# Reading an antibody interface around a target glutamate

An acidic side chain, a glutamate, sits on a helix of the target with lysines nearby. An antibody facing it can offer hydrogen bonds to the acid, negative charge to the lysines and greasy side chains to the patches between. The target is a mobile element protein from Pseudomonadota, and the sequence shown may be one domain of it.

Target sequence: MDNATLIGIDLGKHTFHLHGQDSKGKAVFRKKLSRKQLIEFFSIFHACTIVMEACAGLHYMARKLATFGHMVNLISPQFVRPFVK

Starting antibody Fv, heavy and light variable domains: VH: DVQLQESGPSLVKPSQTLSLTCSVTGDSITDTSWSWIRKFPGNRLEYMGYVLIDGSTSYNPSLKSRISITRDTSKNQYYLDLNSVTTEDTATYYCANGQGKYWGQGTLVTVSA VL: DIVLTQSPATLSVTPGNSVSLSCRASQSVGNFLHWYQQKSHESPRLLIKYADEKMSGIPSRFRGRGRGTRFRLSINSVETEDFGMYFCQQSGISSFTFGGGTKLEIK

The glutamate is Glu40. Residues prefixed H: or L: belong to the antibody's heavy or light chain, numbered sequentially along each chain; unprefixed residues belong to the target. At the start, H:Thr32 hydrogen-bonds to Glu40, H:Asp31 and H:Asp54 form salt bridges with Lys36 and Lys31, and L:Phe32 covers the stretch from Ala47 to His70. Both the structures and the effects on binding are computed, and no experiment has tested them.

Each round is compared with the reference, the best design so far.

## Gln37, Ser43 and Phe68: second loops of both chains

Q: This round makes two substitutions: leucine in place of H:Ile53, which packs against Gln37 and Glu40, and threonine in place of L:Tyr50, which hydrogen-bonds to the backbone of Ser43 and packs on Phe68. What happens to predicted binding?

A: Predicted affinity is higher, and the pair becomes the reference. H:Leu53 keeps both contacts, while L:Thr50 only grazes Phe68 and loses the bond to Ser43. Elsewhere, H:Gln99 gains a hydrogen bond to Glu40. That may help, but the substitutions came together, so neither can be credited alone.

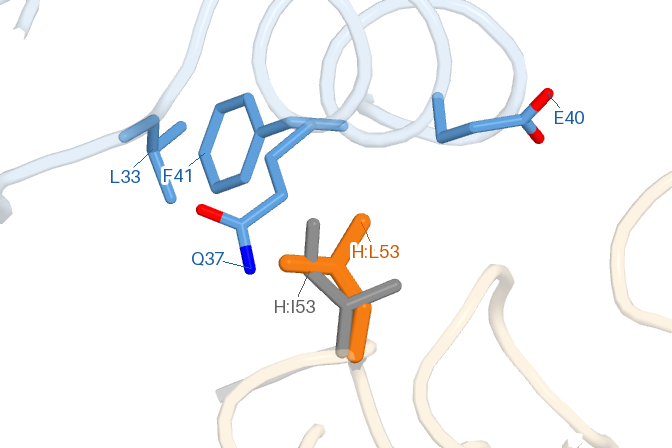
Leucine in place of H:Ile53, with the old side chain gray, the new one orange and target residues Leu33, Gln37, Glu40 and Phe41 blue. The close-ups each come from a single predicted structure, whose polar contacts are dashed; the text follows the consensus of the predictions, so the two can differ.

## Asp2, Ala47 and Phe68: the light-chain side

Q: L:Gly92 has no side chain, and its backbone hydrogen-bonds to the backbone of Ala47. How does leucine in place of L:Gly92 fare?

A: The modelled interface deteriorates badly, and the reference stands. The new leucine cannot be placed with confidence. Probably its added bulk is hard to fit where glycine lies close to the target.

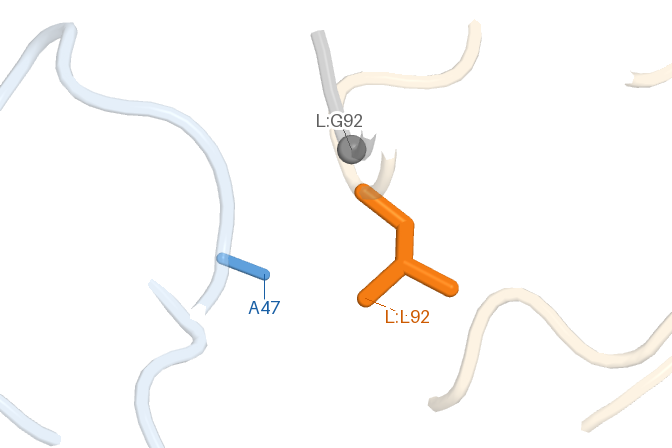
Leucine in place of L:Gly92, shown with target residue Ala47.

Q: L:Ser94 hydrogen-bonds to Asp2 and packs against it. Does arginine in place of L:Ser94 profit from the acidic neighbour?

A: Computed binding goes down by a large margin, so the serine stays. The model gives no trustworthy position for the arginine. Opposite charges should attract, so charge alone does not explain the result, and the contacts offer no further clue.

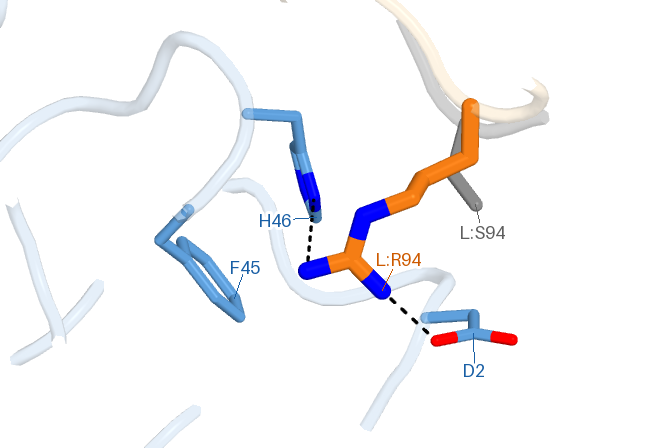
Arginine in place of L:Ser94, shown with target residues Asp2, Phe45 and His46.

Q: L:Phe32 spreads over Ala47, Phe68, Gly69 and His70. What does glycine in place of L:Phe32 do?

A: It gives a poorer predicted binder, and the phenylalanine is retained. No reliable contacts are seen for the glycine. The likely reason is that, without a side chain, it leaves this part of the target uncovered.

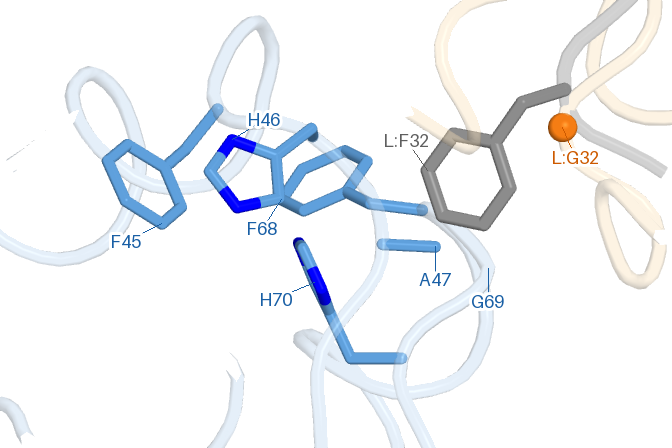
Glycine in place of L:Phe32, shown with target residues Phe45, His46, Ala47, Phe68, Gly69 and His70.

## Phe41 and Phe68: greasy patches on either side

Q: H:Leu52 rests against Met1 and Phe41. What follows from phenylalanine in place of H:Leu52?

A: The modelled interface improves, and H:Phe52 joins the reference. It still packs on Phe41, gives up Met1, and adds Lys31, Leu33 and Glu40. H:Tyr50 now reaches Met1, though H:Leu53 loses its packing on Glu40 and H:Gln99 its hydrogen bond there. A larger aromatic side chain plausibly covers more of this mixed surface.

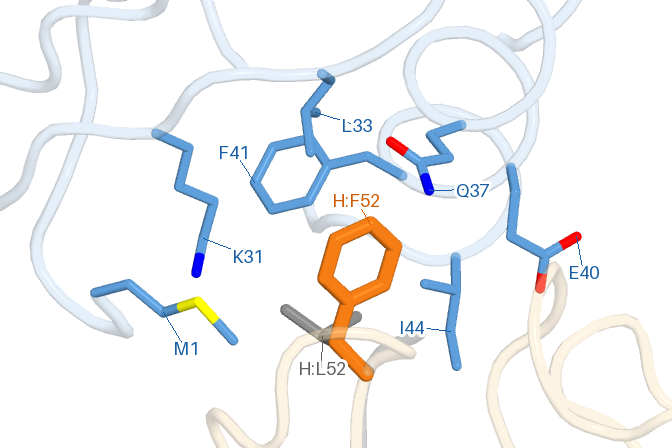
Phenylalanine in place of H:Leu52, shown with target residues Met1, Lys31, Leu33, Gln37, Glu40, Phe41 and Ile44.

Q: Back at L:Phe32, still packed on Ala47, Phe68, Gly69 and His70, how does leucine in place of L:Phe32 compare?

A: Predicted binding is far weaker, and the reference is unchanged. The leucine keeps all those contacts except His70. Nearby, L:Thr50 no longer packs on Phe68, and L:Ser94 loses its contact with Asp2 and its hydrogen bond there. These losses fit the direction of the result, but why leucine should cause them is unclear.

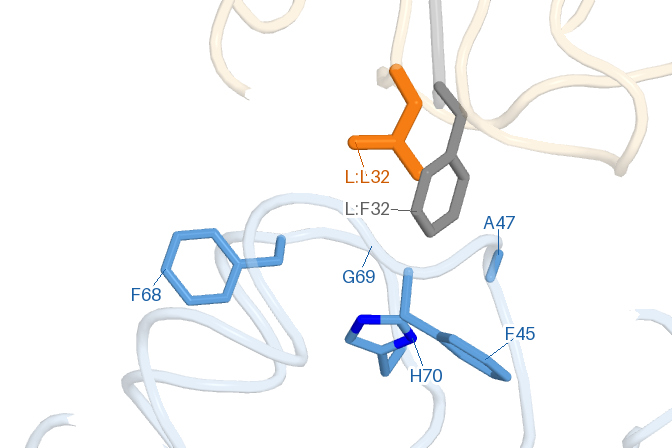
Leucine in place of L:Phe32, shown with target residues Phe45, Ala47, Phe68, Gly69 and His70.

## Glu40, Ser43 and Ile44: the heavy-chain centre

Q: H:Gln99 packs on Ser43 and hydrogen-bonds to it. What does histidine in place of H:Gln99 change?

A: It is a poorer predicted binder, so glutamine remains. Yet the histidine keeps both Ser43 contacts and adds a hydrogen bond to Glu40. On the light chain, L:Thr50 loses Phe68 and L:Ser94 its hydrogen bond to Asp2. The contacts at position 99 itself do not explain the decline.

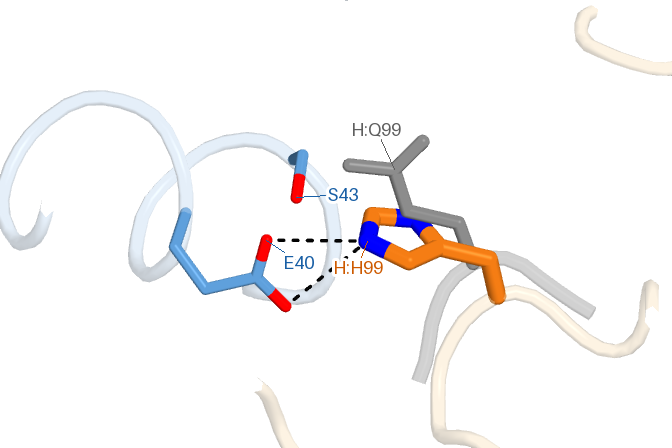
Histidine in place of H:Gln99, shown with target residues Glu40 and Ser43.

Q: H:Ser33 hydrogen-bonds to Glu40 through both its backbone and its side chain, and packs on Ile44. Can lysine in place of H:Ser33 exploit the acid?

A: Computed binding drops sharply, and the serine is kept. The lysine has no dependable placement. Its charge could suit Glu40, but its much longer side chain is probably hard to fit beside Ile44.

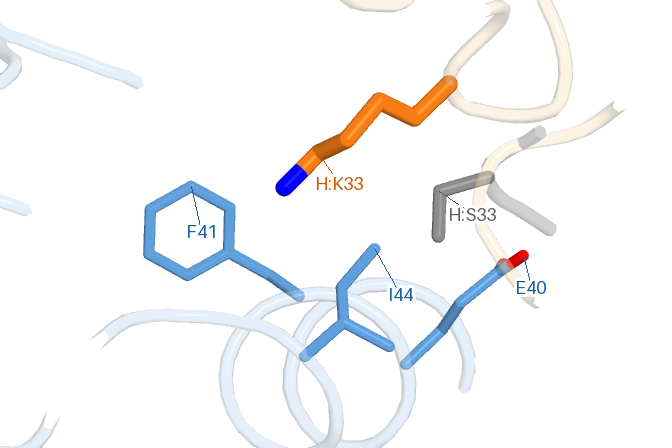
Lysine in place of H:Ser33, shown with target residues Glu40, Phe41 and Ile44.

## His46 and Ala47: the light chain revisited

Q: L:Ile93 makes only marginal contact with His46. What is the effect of asparagine in place of L:Ile93?

A: Predicted binding is stronger, and L:Asn93 enters the reference. It touches His46 as slightly as before. Around it, hydrogen bonds rearrange: H:Gln99 switches from Ser43 to Glu40, and the backbone bond to Ala47 passes from L:Gly92 to L:Ser91. L:Ser94 gains packing on His46 but loses its hydrogen bond to Asp2. The direct contacts do not explain the gain; a greasy side chain with so little contact may simply be dispensable.

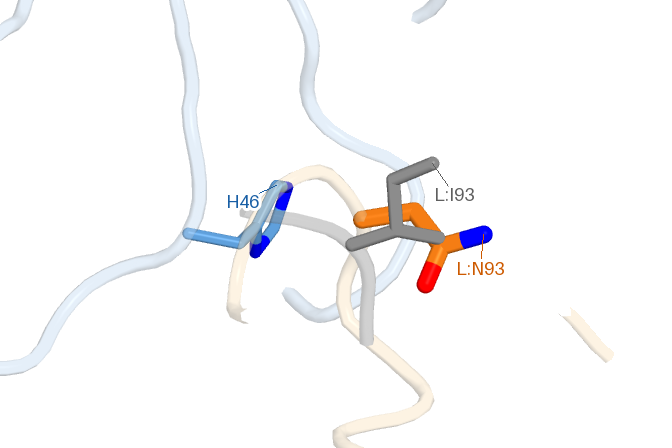
Asparagine in place of L:Ile93, shown with target residue His46.

Q: L:Phe32 still covers Ala47, Phe68, Gly69 and His70. Where does valine in place of L:Phe32 lead?

A: To a better predicted binder, which becomes the reference. The valine packs on Ala47 and Gly69 only. A compact greasy side chain may suit this spot, but the contacts do not show why valine succeeds where leucine fails. The leucine and glycine versions were also judged in earlier references, so the comparison is not strict.

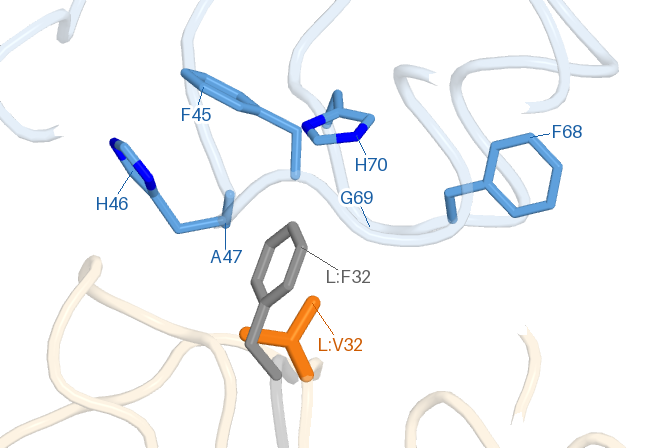
Valine in place of L:Phe32, shown with target residues Phe45, His46, Ala47, Phe68, Gly69 and His70.

## Glu40 and Asp2: polar contacts

Q: H:Gln99 now hydrogen-bonds to Glu40 and packs on Ser43. Does threonine in place of H:Gln99 preserve this?

A: No: the modelled interface deteriorates severely, and the reference holds. Threonine still packs on Ser43 but loses the bond to Glu40. H:Ser33 loses both of its bonds to Glu40, and H:Tyr50 lets go of Met1. Threonine's shorter side chain probably cannot reach the acid.

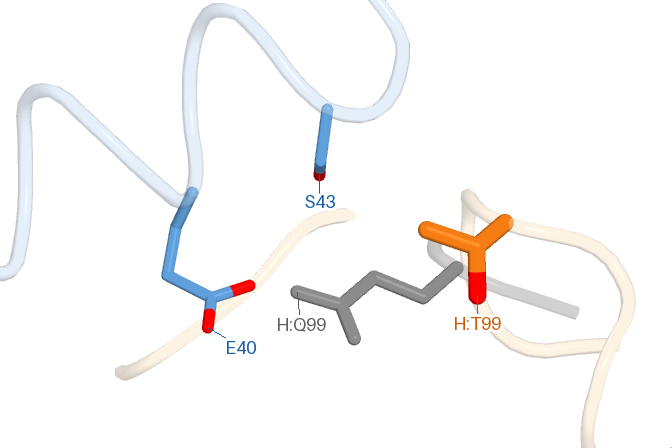
Threonine in place of H:Gln99, shown with target residues Glu40 and Ser43.

Q: L:Ser94 packs on Asp2 and His46, and its side chain hydrogen-bonds to the backbone of Asp2. How does tyrosine in place of L:Ser94 perform?

A: Predicted affinity is essentially unchanged, so the serine is not replaced. Tyrosine packs on the same two residues but loses the hydrogen bond. Its larger aromatic surface may offset that loss.

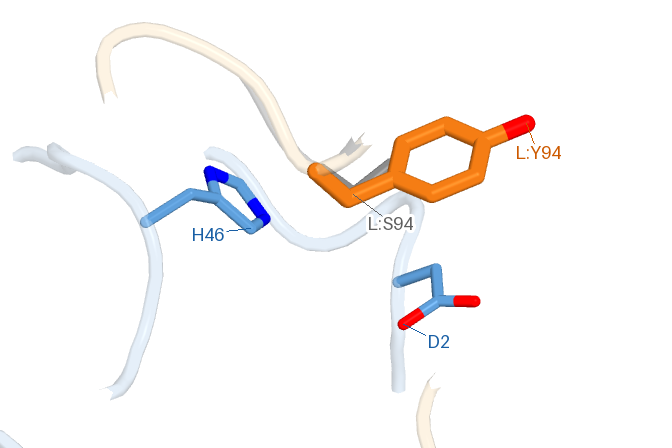
Tyrosine in place of L:Ser94, shown with target residues Asp2 and His46.

Q: Two substitutions come together: proline in place of H:Ser33, which bonds to Glu40 and packs on Ile44, and threonine in place of H:Gln99, which bonds to Glu40 and packs on Ser43. What is the joint effect?

A: Computed binding goes down, and neither is adopted. H:Pro33 packs on Glu40 and Ile44 but makes no hydrogen bond, while H:Thr99 merely brushes Ser43. H:Thr32 also loses its bond to Glu40. The acid is left without these polar partners, a likely reason for the decline, though proline's own share cannot be separated.

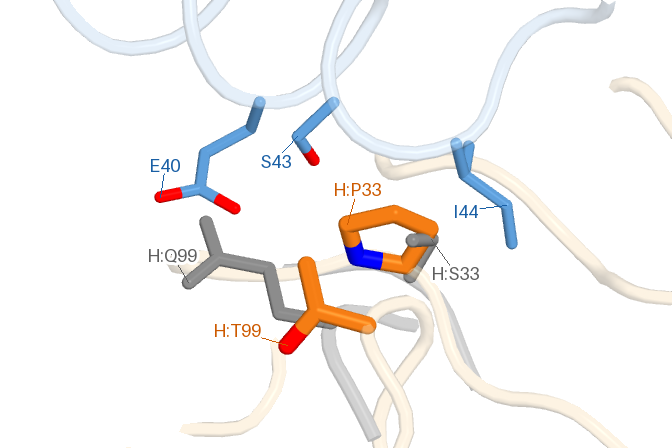
Proline in place of H:Ser33 and threonine in place of H:Gln99, shown with target residues Glu40, Ser43 and Ile44.

## Met1, Asp2 and Lys31: the heavy-chain serines

Q: This round combines isoleucine in place of H:Ser56, which packs on Met1 and hydrogen-bonds to Lys31, with tyrosine in place of H:Ser58, which hydrogen-bonds to Asp2. How do they fare?

A: Predicted binding is far weaker, and both serines stay. Neither new side chain settles into a credible position. Two small polar residues give way to bulkier ones, which may fit poorly, but this round cannot divide the blame.

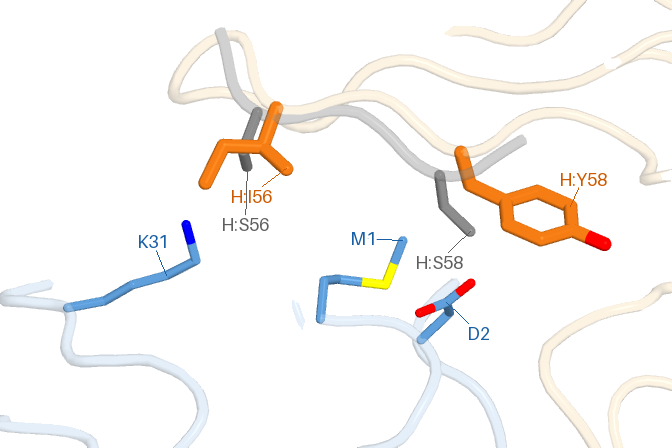
Isoleucine in place of H:Ser56 and tyrosine in place of H:Ser58, shown with target residues Met1, Asp2 and Lys31.

Q: H:Ser56 packs on Met1 and hydrogen-bonds to Lys31. What does isoleucine in place of H:Ser56 do alone?

A: It too is a much poorer predicted binder, and the reference stays put. The isoleucine keeps Met1 but, having no polar group in its side chain, cannot replace the bond to Lys31. H:Ser33 keeps only its backbone bond to Glu40, H:Tyr50 loses Met1, and H:Phe52 loses Glu40, although H:Thr32 now packs there. Isoleucine at position 56 is thus enough for a large predicted loss; the effect of H:Tyr58 remains unknown.

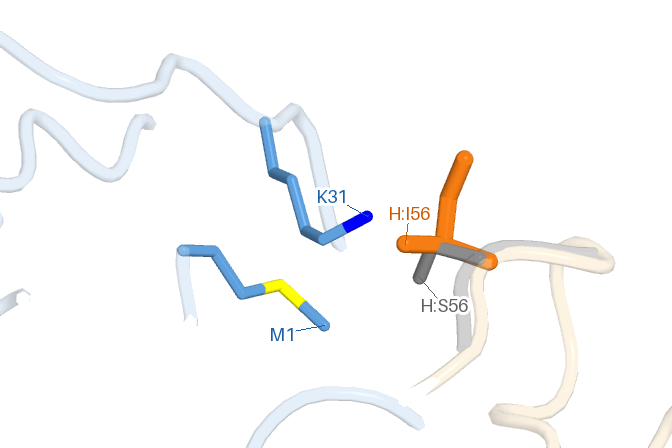
Isoleucine in place of H:Ser56, shown with target residues Met1 and Lys31.

## What this target wants from a binder

The best design overall is the reference reached with valine at L:32. It also carries H:Leu53, L:Thr50, H:Phe52 and L:Asn93, and its predicted binding is far stronger than the start's.

Final antibody Fv, heavy and light variable domains: VH: DVQLQESGPSLVKPSQTLSLTCSVTGDSITDTSWSWIRKFPGNRLEYMGYVFLDGSTSYNPSLKSRISITRDTSKNQYYLDLNSVTTEDTATYYCANGQGKYWGQGTLVTVSA VL: DIVLTQSPATLSVTPGNSVSLSCRASQSVGNVLHWYQQKSHESPRLLIKTADEKMSGIPSRFRGRGRGTRFRLSINSVETEDFGMYFCQQSGNSSFTFGGGTKLEIK

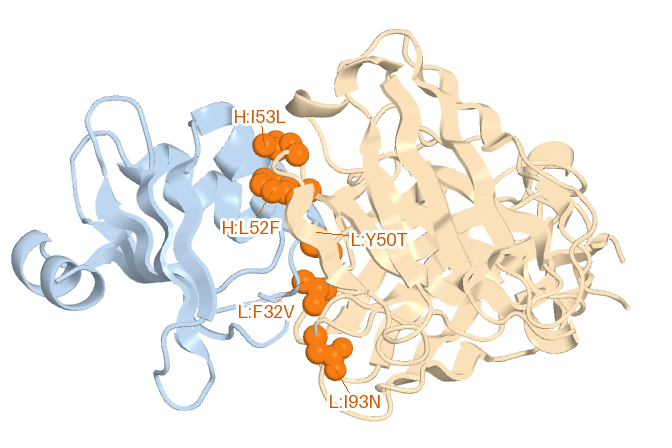
The whole final complex, with the target pale blue, the binder pale orange and the side chains that differ from the start as orange spheres.

The predictions favor polar partners around Glu40: H:Thr32, H:Ser33 and H:Gln99 all hydrogen-bond to it in the final model. Position H:99 favors glutamine over histidine or threonine, although histidine shows that a bond to Glu40 is not sufficient. At H:33, small serine is favored; lysine fares badly, and proline was tried only alongside another substitution.

For the greasy surface near Phe41, a large aromatic at H:52 is favored. Near Lys31, keep H:Ser56 polar; H:Asp54 supplies a matching negative charge, though it was never varied. H:Ser58 bonds to Asp2, but its importance has not been isolated.

On the light chain, keep L:92 as glycine. L:32 favors valine, for reasons the contacts leave open. L:94 accepts serine or tyrosine but not arginine, and L:93 favors asparagine over isoleucine. H:Leu53 and L:Thr50 are supported only as a pair. Above all, the predictions warn against adding bulk or charge merely because an attractive partner lies nearby.